Designing an antibody Fv against a Reinekea TusA family sulfurtransferase

This site, on a TusA family sulfurtransferase from Reinekea, mixes hydrophobic side chains with acidic and basic ones across a helix end, a loop and neighbouring strands. The chemical problem is to cover the greasy surface while compensating any polar group that loses its water.

Target sequence: MSVHQNHTEQESRLRIDTKTMRCPMPLLKLKMALSQCQVGTCIELEATDAGSKKDIPAYIELTKHRLVEQRDADGVYTFCIIKGE

Starting antibody: VH: QVQLVESGGGVVKPGGSLRVSCVVSGFTFSDYLMHWVRQAPGKGLEWVSSIGLSGGFINYAESVKGRFTISRDNAKNSLYLQMNSLRAEDTAVYYCARDDFLKEGSGSLDPWGQGTLVTVSS VL: QAVVTQPPSVSGAPGQRVIISCTGSGSGNIFRKYVHWYQQLPGTAPKLLIYGDNNRASGVPDRFSGSKSGTSASLAITGLQAEDEADYYCQSGLSTGRVVFGGGTKLTVL

Folding the sequences together gives this model.
Amino acid sequence: MSVHQNHTEQESRLRIDTKTMRCPMPLLKLKMALSQCQVGTCIELEATDAGSKKDIPAYIELTKHRLVEQRDADGVYTFCIIKGE
Amino acid sequence: QVQLVESGGGVVKPGGSLRVSCVVSGFTFSDYLMHWVRQAPGKGLEWVSSIGLSGGFINYAESVKGRFTISRDNAKNSLYLQMNSLRAEDTAVYYCARDDFLKEGSGSLDPWGQGTLVTVSS
Amino acid sequence: QAVVTQPPSVSGAPGQRVIISCTGSGSGNIFRKYVHWYQQLPGTAPKLLIYGDNNRASGVPDRFSGSKSGTSASLAITGLQAEDEADYYCQSGLSTGRVVFGGGTKLTVL
Repeated sequence: MSVHQNHTEQESRLRIDTKTMRCPMPLLKLKMALSQCQVGTCIELEATDAGSKKDIPAYIELTKHRLVEQRDADGVYTFCIIKGE
Repeated sequence: QVQLVESGGGVVKPGGSLRVSCVVSGFTFSDYLMHWVRQAPGKGLEWVSSIGLSGGFINYAESVKGRFTISRDNAKNSLYLQMNSLRAEDTAVYYCARDDFLKEGSGSLDPWGQGTLVTVSS
Repeated sequence: QAVVTQPPSVSGAPGQRVIISCTGSGSGNIFRKYVHWYQQLPGTAPKLLIYGDNNRASGVPDRFSGSKSGTSASLAITGLQAEDEADYYCQSGLSTGRVVFGGGTKLTVL
């Protein structure tokens, strides 16, 4: 066992609800949250805008952040992103 | 002590099925992405599949897509790979590995299990 | 599709310095992510050697070092020893959880 990042042991999670928003607002809200939180923070973002299914992974691919969860349940898309450097 | 132990390897005929397992200890299993990586005899490492924290967010290498199914049971600290429609080219040592995305340098695979050998032979 | 290329072999005499290269090509910005290195001694599982481009894993001697520039990464081994004879793999990943390994480099100590 290693001594861990705070978010795995202390539940460091930031929740962002963008279910009422359209492109580009879900991605913009994600970028803003990432700029304001510490490395290792888990951001859980919910969206209903279908463009987010492509736009969020495409953006994260350009960064050192990690997409660790992506779900689609009844038209609600949930993304879990770990803040990287 | 962090440990990953694979099991379930063996000899199977082409077209057959086999399930390999990985049991983990020494860390909170549900906090980590997990991977299967294989190595054919005398060859390099080939990534096979990954699975997200809760059992979703699943990815497969194109070479196994449609034939292999990754899953996990967080209550049993266990990772699984169900392999169907096996081919000779699937012969390899199969390793499980933890994706340490929370460590500085995010995305390294550490630790690895010892591997379990799957031989597909007529 | 992302491709990571390594030379198939390198060699050096004891005490010398060797460099193993790792070059990314294909889709996306694969080397925007971190590059990691693994040592695989004969008959054993891979072990993490270098993570996050240039950080040594626990217990790894400082004669091992990593670096990255653009689409190329390097593992340098100085003071080469017989026990360094192994296969070395570089690895990068995509945000989607996919992992890409180089083809591996066999290091022979002469």

The prefixes H: and L: mark the antibody's heavy and light chains, and target residues have no prefix. Numbering runs sequentially along each chain. Every mutant is made from, and compared with, the best design so far, called the reference. All structures and outcomes here are predictions from a model, with no experiment behind them.

1. H:L33F/H:G52H is expected to be a much weaker binder than the starting design. In the reference, H:L33 in CDR-H1 rests against V68, and H:G52 in CDR-H2 grazes V68 and E69. The mutant cannot be placed reliably on the target. Two added rings may crowd this strand, but neither can be blamed individually. Both replacements are dropped.

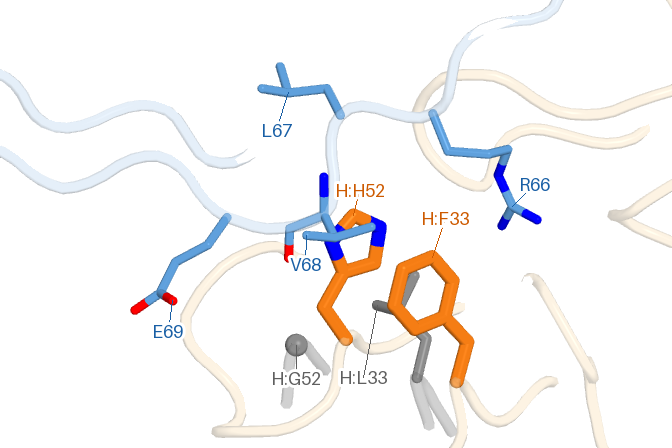
H:L33F/H:G52H beside R66, L67, V68 and E69, with old side chains gray, new ones orange and target residues blue. Dashes in these pictures mark polar contacts in a single prediction; the description keeps to bonds found in a majority of the models.

2. With H:G105D, computed binding goes down sharply. This CDR-H3 glycine has no consistent target contact, and the mutant yields no trustworthy complex, so contacts cannot explain the loss. Perhaps the loop needs glycine's flexibility, or another acid is unwelcome where H:E104 already lies near E85. The glycine stays.

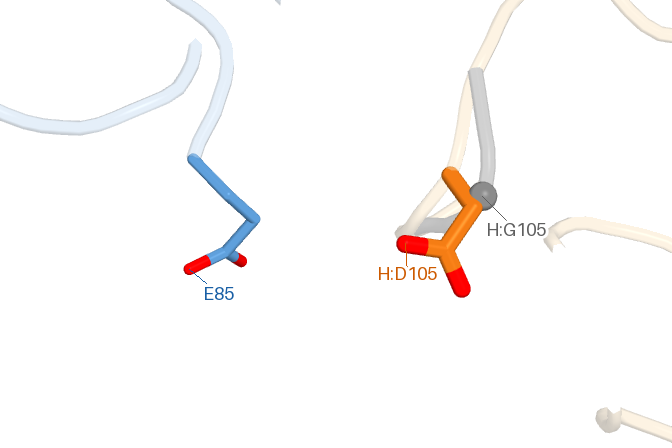
H:G105D with target residue E85.

3. L:Y34F/L:L94E is a poorer predicted binder and is discarded. In CDR-L1, phenylalanine keeps the tyrosine's contact with K64 but lacks the hydroxyl that hydrogen-bonds to E85. In CDR-L3, glutamate takes the leucine's place against E61, bringing like charges together. The antibody shifts, separating H:F101 from R66 and breaking the bond from L:S95 to the I60 backbone. Either replacement could be responsible.

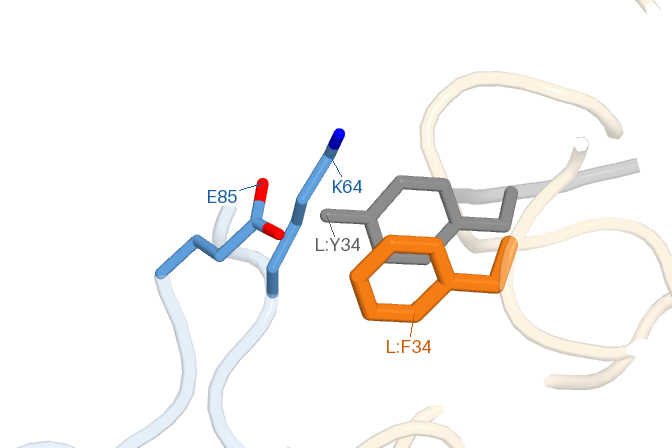
L:Y34F with target residues K64 and E85.

4. L:F31T/L:S95I is predicted to impair binding, so the reference stands. L:F31 makes no regular target contact, whereas L:S95 hydrogen-bonds to the I60 backbone and, through its own backbone, to E61. Isoleucine removes the hydroxyl and adds branched bulk. That is a plausible cause, but the mutant's placement is uncertain and L:F31T may also contribute.

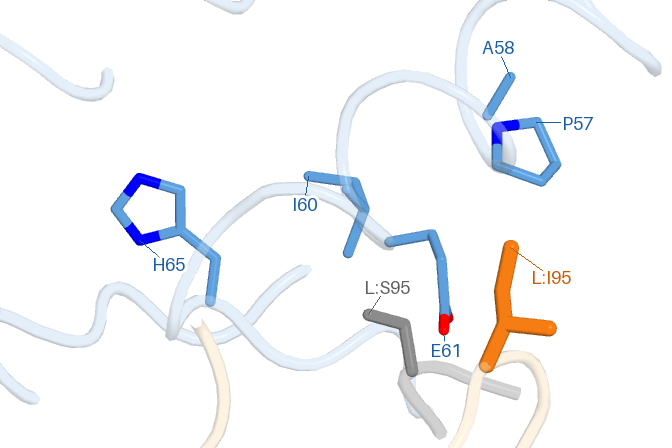
L:S95I with target residues P57, A58, I60, E61 and H65.

5. Computed binding goes down for H:G52S/H:D99G/H:F101H. The serine gains a hydrogen bond to E69, but CDR-H3 gives up the salt bridge from H:D99 to R66. H:F101 lies against R66, V68 and I82, while the smaller, more polar histidine only brushes R66. The antibody moves and H:D100 forms a substitute salt bridge with R66, apparently without making up for the losses. The set is rejected.

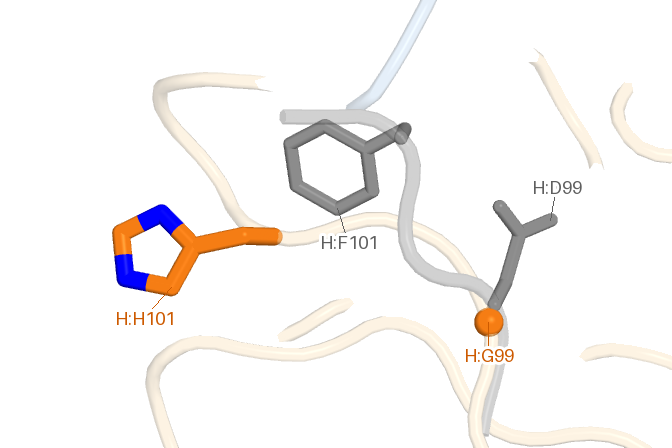
H:F101H and H:D99G, with the old binder overlaid on the new pose.

6. L:L94N is predicted to improve binding and becomes the reference. The leucine leans on E61, whereas the asparagine uses its backbone to hydrogen-bond to R66. Nearby, L:K33 trades its T63 contacts for a salt bridge with E61, and L:T96 settles against I60 and E61. Since the new bond at position 94 comes from the main chain, asparagine probably helps indirectly, by changing how CDR-L3 sits on this polar surface.

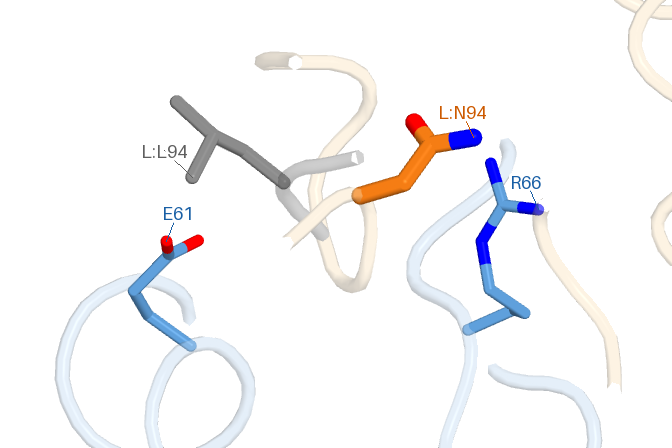
L:L94N with target residues E61 and R66.

7. H:D31Y/H:F57Y/L:S95T is a much poorer predicted binder and is not kept. H:Y31 reaches E11, but H:Y57 loses the phenylalanine's contacts with V68 and E69. L:S95 hydrogen-bonds to the backbone of I60, T63 and L67 in the reference, while threonine merely skims E61. The complex rearranges and the L:K33 salt bridge breaks. Even an extra methyl may be too much at position 95, though this mutant does not isolate it.

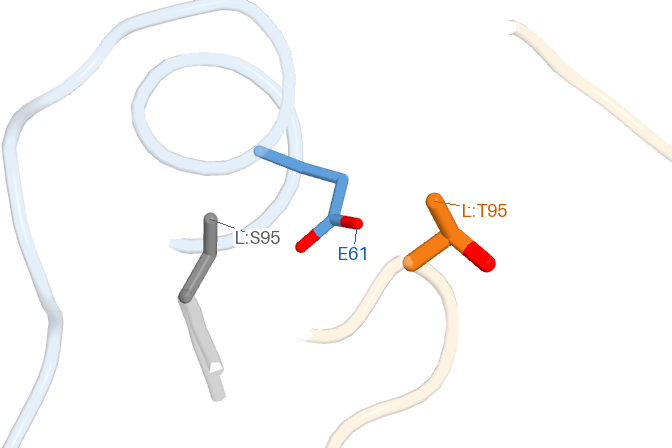
L:S95T near E61, with the old binder overlaid on the new pose.

8. For H:K103Q/L:K33L/L:N94L, computed binding goes down steeply, and the reference is retained. H:Q103 gains only a glancing contact with V39. L:L33 lies against K64 and R66, unable to reproduce the lysine's salt bridge and hydrogen bond with E61. Position 94 loses its bond to R66 as the antibody shifts. Stripping polar contacts from both light-chain loops is a likely explanation.

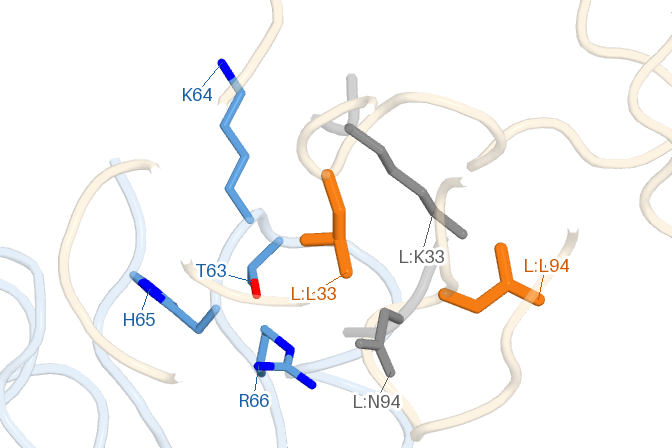
L:K33L/L:N94L near T63, K64, H65 and R66, with the old binder overlaid on the new pose.

9. L:K33R is expected to be a weaker binder, so lysine stays. Arginine preserves the charge but hydrogen-bonds to the T63 backbone instead of pairing with E61. The binding orientation changes, and L:T96 no longer rests on I60 and E61. The broader guanidinium group seems to favor a different seating, which in this background costs more than it returns.

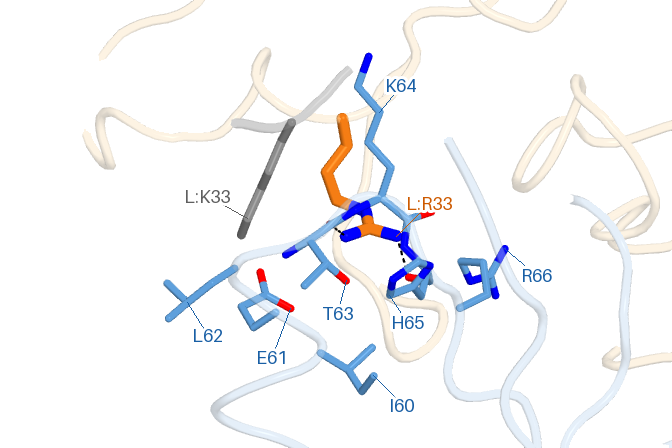
L:K33R with the target segment from I60 to R66.

10. H:F57Y/H:L102R/L:N94T is predicted to impair binding and is set aside. Tyrosine again touches L67 and Q70 but misses V68 and E69. H:R102 finds no steady partner where leucine grazes I82, and L:T94 sits against E61 without the bond to R66. The shifted complex also lacks the L:K33 salt bridge, so the cost may be spread over both chains.

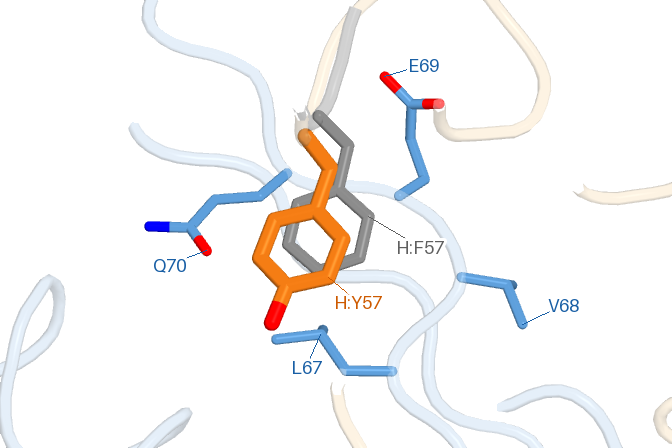
H:F57Y with target residues L67, V68, E69 and Q70.

11. H:F57I/L:N94L/L:T96S is a poorer predicted binder, leaving the reference unchanged. Isoleucine covers the same stretch as phenylalanine, L67 to Q70. L:L94 loses the bond to R66, and L:S96 gains a hydrogen bond to the L67 backbone while giving up I60 and E61. The antibody shifts, parting H:F101 from R66 and breaking the L:K33 salt bridge. The contacts suggest, without proving, that the light-chain replacements are the costly ones.

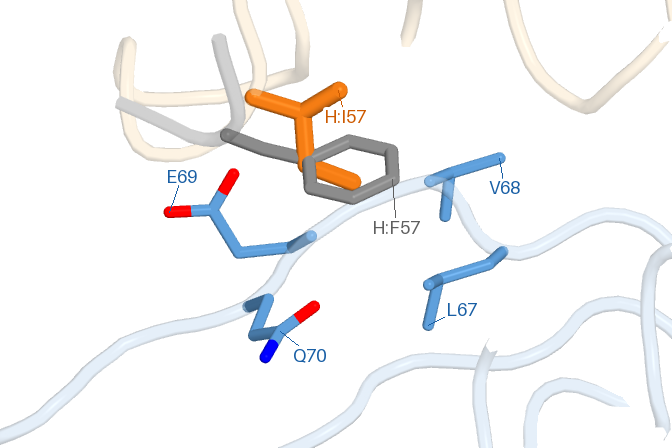
H:F57I with the target strand from L67 to Q70.

12. With L:R32K/L:N94V, computed binding goes down, and neither replacement is kept. Both arginine and lysine at position 32 touch the target only lightly here. Valine at 94 loses the bond to R66 and makes no lasting contact. Its branched, nonpolar side chain may disfavor the loop shape that asparagine allows, although an effect of L:R32K cannot be excluded.

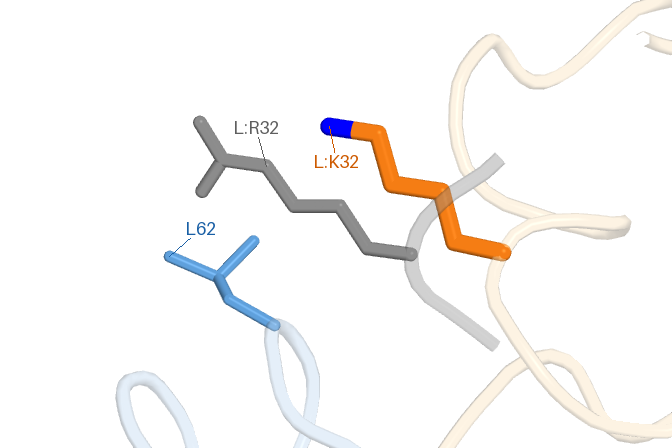
L:R32K with target residue L62.

13. H:F57L/L:K33R is expected to be a stronger binder and becomes the reference. L:R33 gives up the lysine's salt bridge but lies against K64 and hydrogen-bonds to the backbone of I60, T63, K64 and H65, a role suited to its donor-rich guanidinium. H:L57 releases Q70, and in the shifted complex H:L53 pairs backbone to backbone with V68, although L:N94 loses its bond to R66. Because L:K33R alone is unfavorable in mutant 9, H:F57L makes the difference in the arginine background, perhaps by letting the antibody reseat. Its effect without the arginine is unknown.

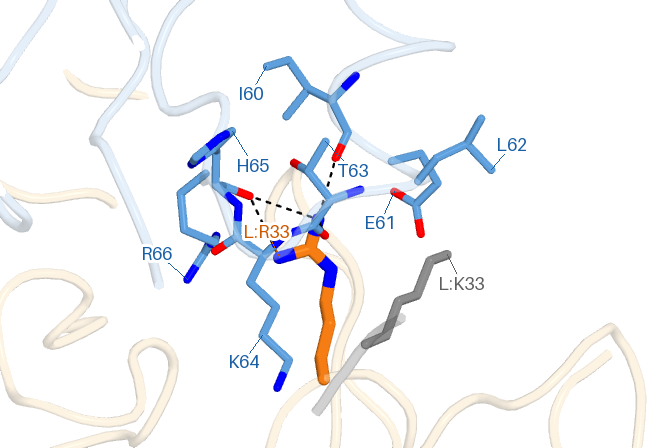
L:K33R with target residues I60 through R66.

14. L:G97S is predicted to impair binding, so glycine remains. This CDR-L3 glycine only just reaches R66, while serine hydrogen-bonds to it, as does H:S106 in the mutant. These gains do not explain the outcome. Backbone strain or the cost of desolvating polar groups may outweigh the added bonds.

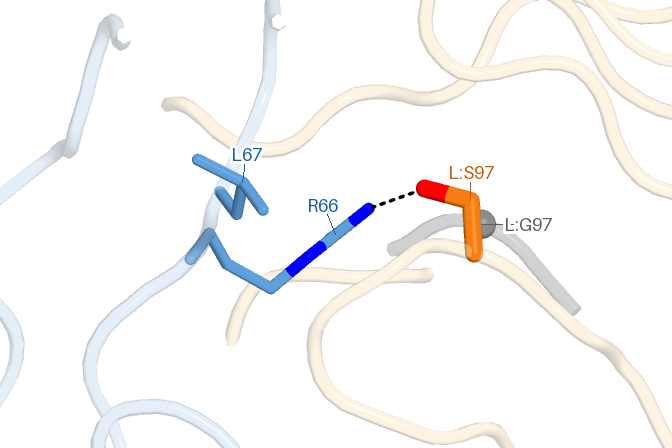
L:G97S with target residues R66 and L67.

15. Computed binding goes up with H:G52S/H:D100N/H:D110G, and the set is carried forward. Where glycine hardly meets the strand, H:S52 contacts and hydrogen-bonds to E69. H:N100 gains a bond from its backbone to R66, where the aspartate has no stable contact, and position 110 engages the target in neither form. L:R33 adds a salt bridge with E61, while H:L57 withdraws from L67, V68 and E69. No single replacement can take the credit. H:G52S makes the same bond in mutant 5, which suggests that the accompanying CDR-H3 replacements cause the loss there.

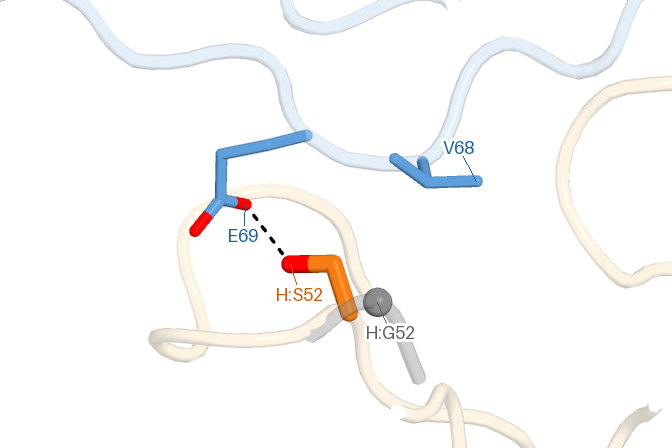
H:G52S with target residues V68 and E69.

The best design overall is mutant 15, which carries H:G52S/H:F57L/H:D100N/H:D110G/L:K33R/L:L94N. It is a far better predicted binder than the start, and its interface is modelled with confidence.

Final sequences: VH: QVQLVESGGGVVKPGGSLRVSCVVSGFTFSDYLMHWVRQAPGKGLEWVSSISLSGGLINYAESVKGRFTISRDNAKNSLYLQMNSLRAEDTAVYYCARDNFLKEGSGSLGPWGQGTLVTVSS VL: QAVVTQPPSVSGAPGQRVIISCTGSGSGNIFRRYVHWYQQLPGTAPKLLIYGDNNRASGVPDRFSGSKSGTSASLAITGLQAEDEADYYCQSGNSTGRVVFGGGTKLTVL

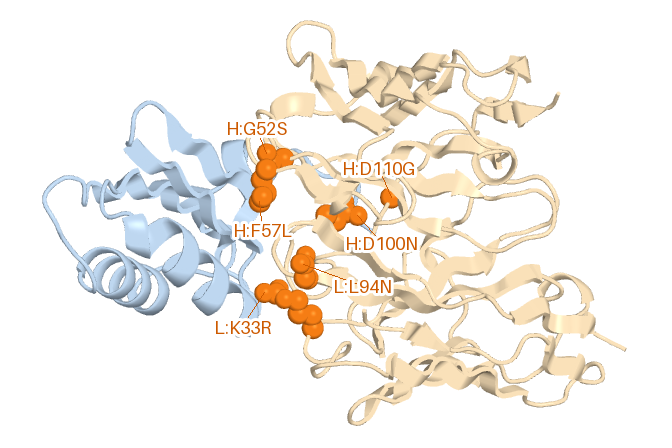
The whole final complex, with the target pale blue, the binder pale orange and side chains that differ from the start as orange spheres.

On the heavy chain, the predictions favor hydrophobic cover for V68 from H:L33, H:L53 and H:F101, with the phenylalanine also reaching I82 and R66. Around that patch they favor an acid at H:D99 to pair with R66, and small hydroxyl side chains at H:S52 and H:S54 for E69. H:L57 is favored in company with L:R33.

On the light chain, they favor polar groups that engage the backbone at the helix end and the following loop. L:R33 supplies hydrogen-bond donors and a positive charge for E61, while the small L:S95 fits against I60 and E61 and pairs with the L67 backbone. L:N94 is preferred to leucine, even though its bond to R66 is absent from the final model. L:Y34 and L:T96 cover K64 and L67, respectively.

The predictions disfavor H:G105D and L:G97S, each tried alone. With less certainty, because the replacements come in groups, they disfavor added rings at H:L33 and H:G52, branching at L:S95, hydrophobic or acidic replacements for L:N94, and losing H:D99 and H:F101 together. They also favor judging both chains as a unit, since a side chain that lowers computed binding alone can belong to a pair that raises it.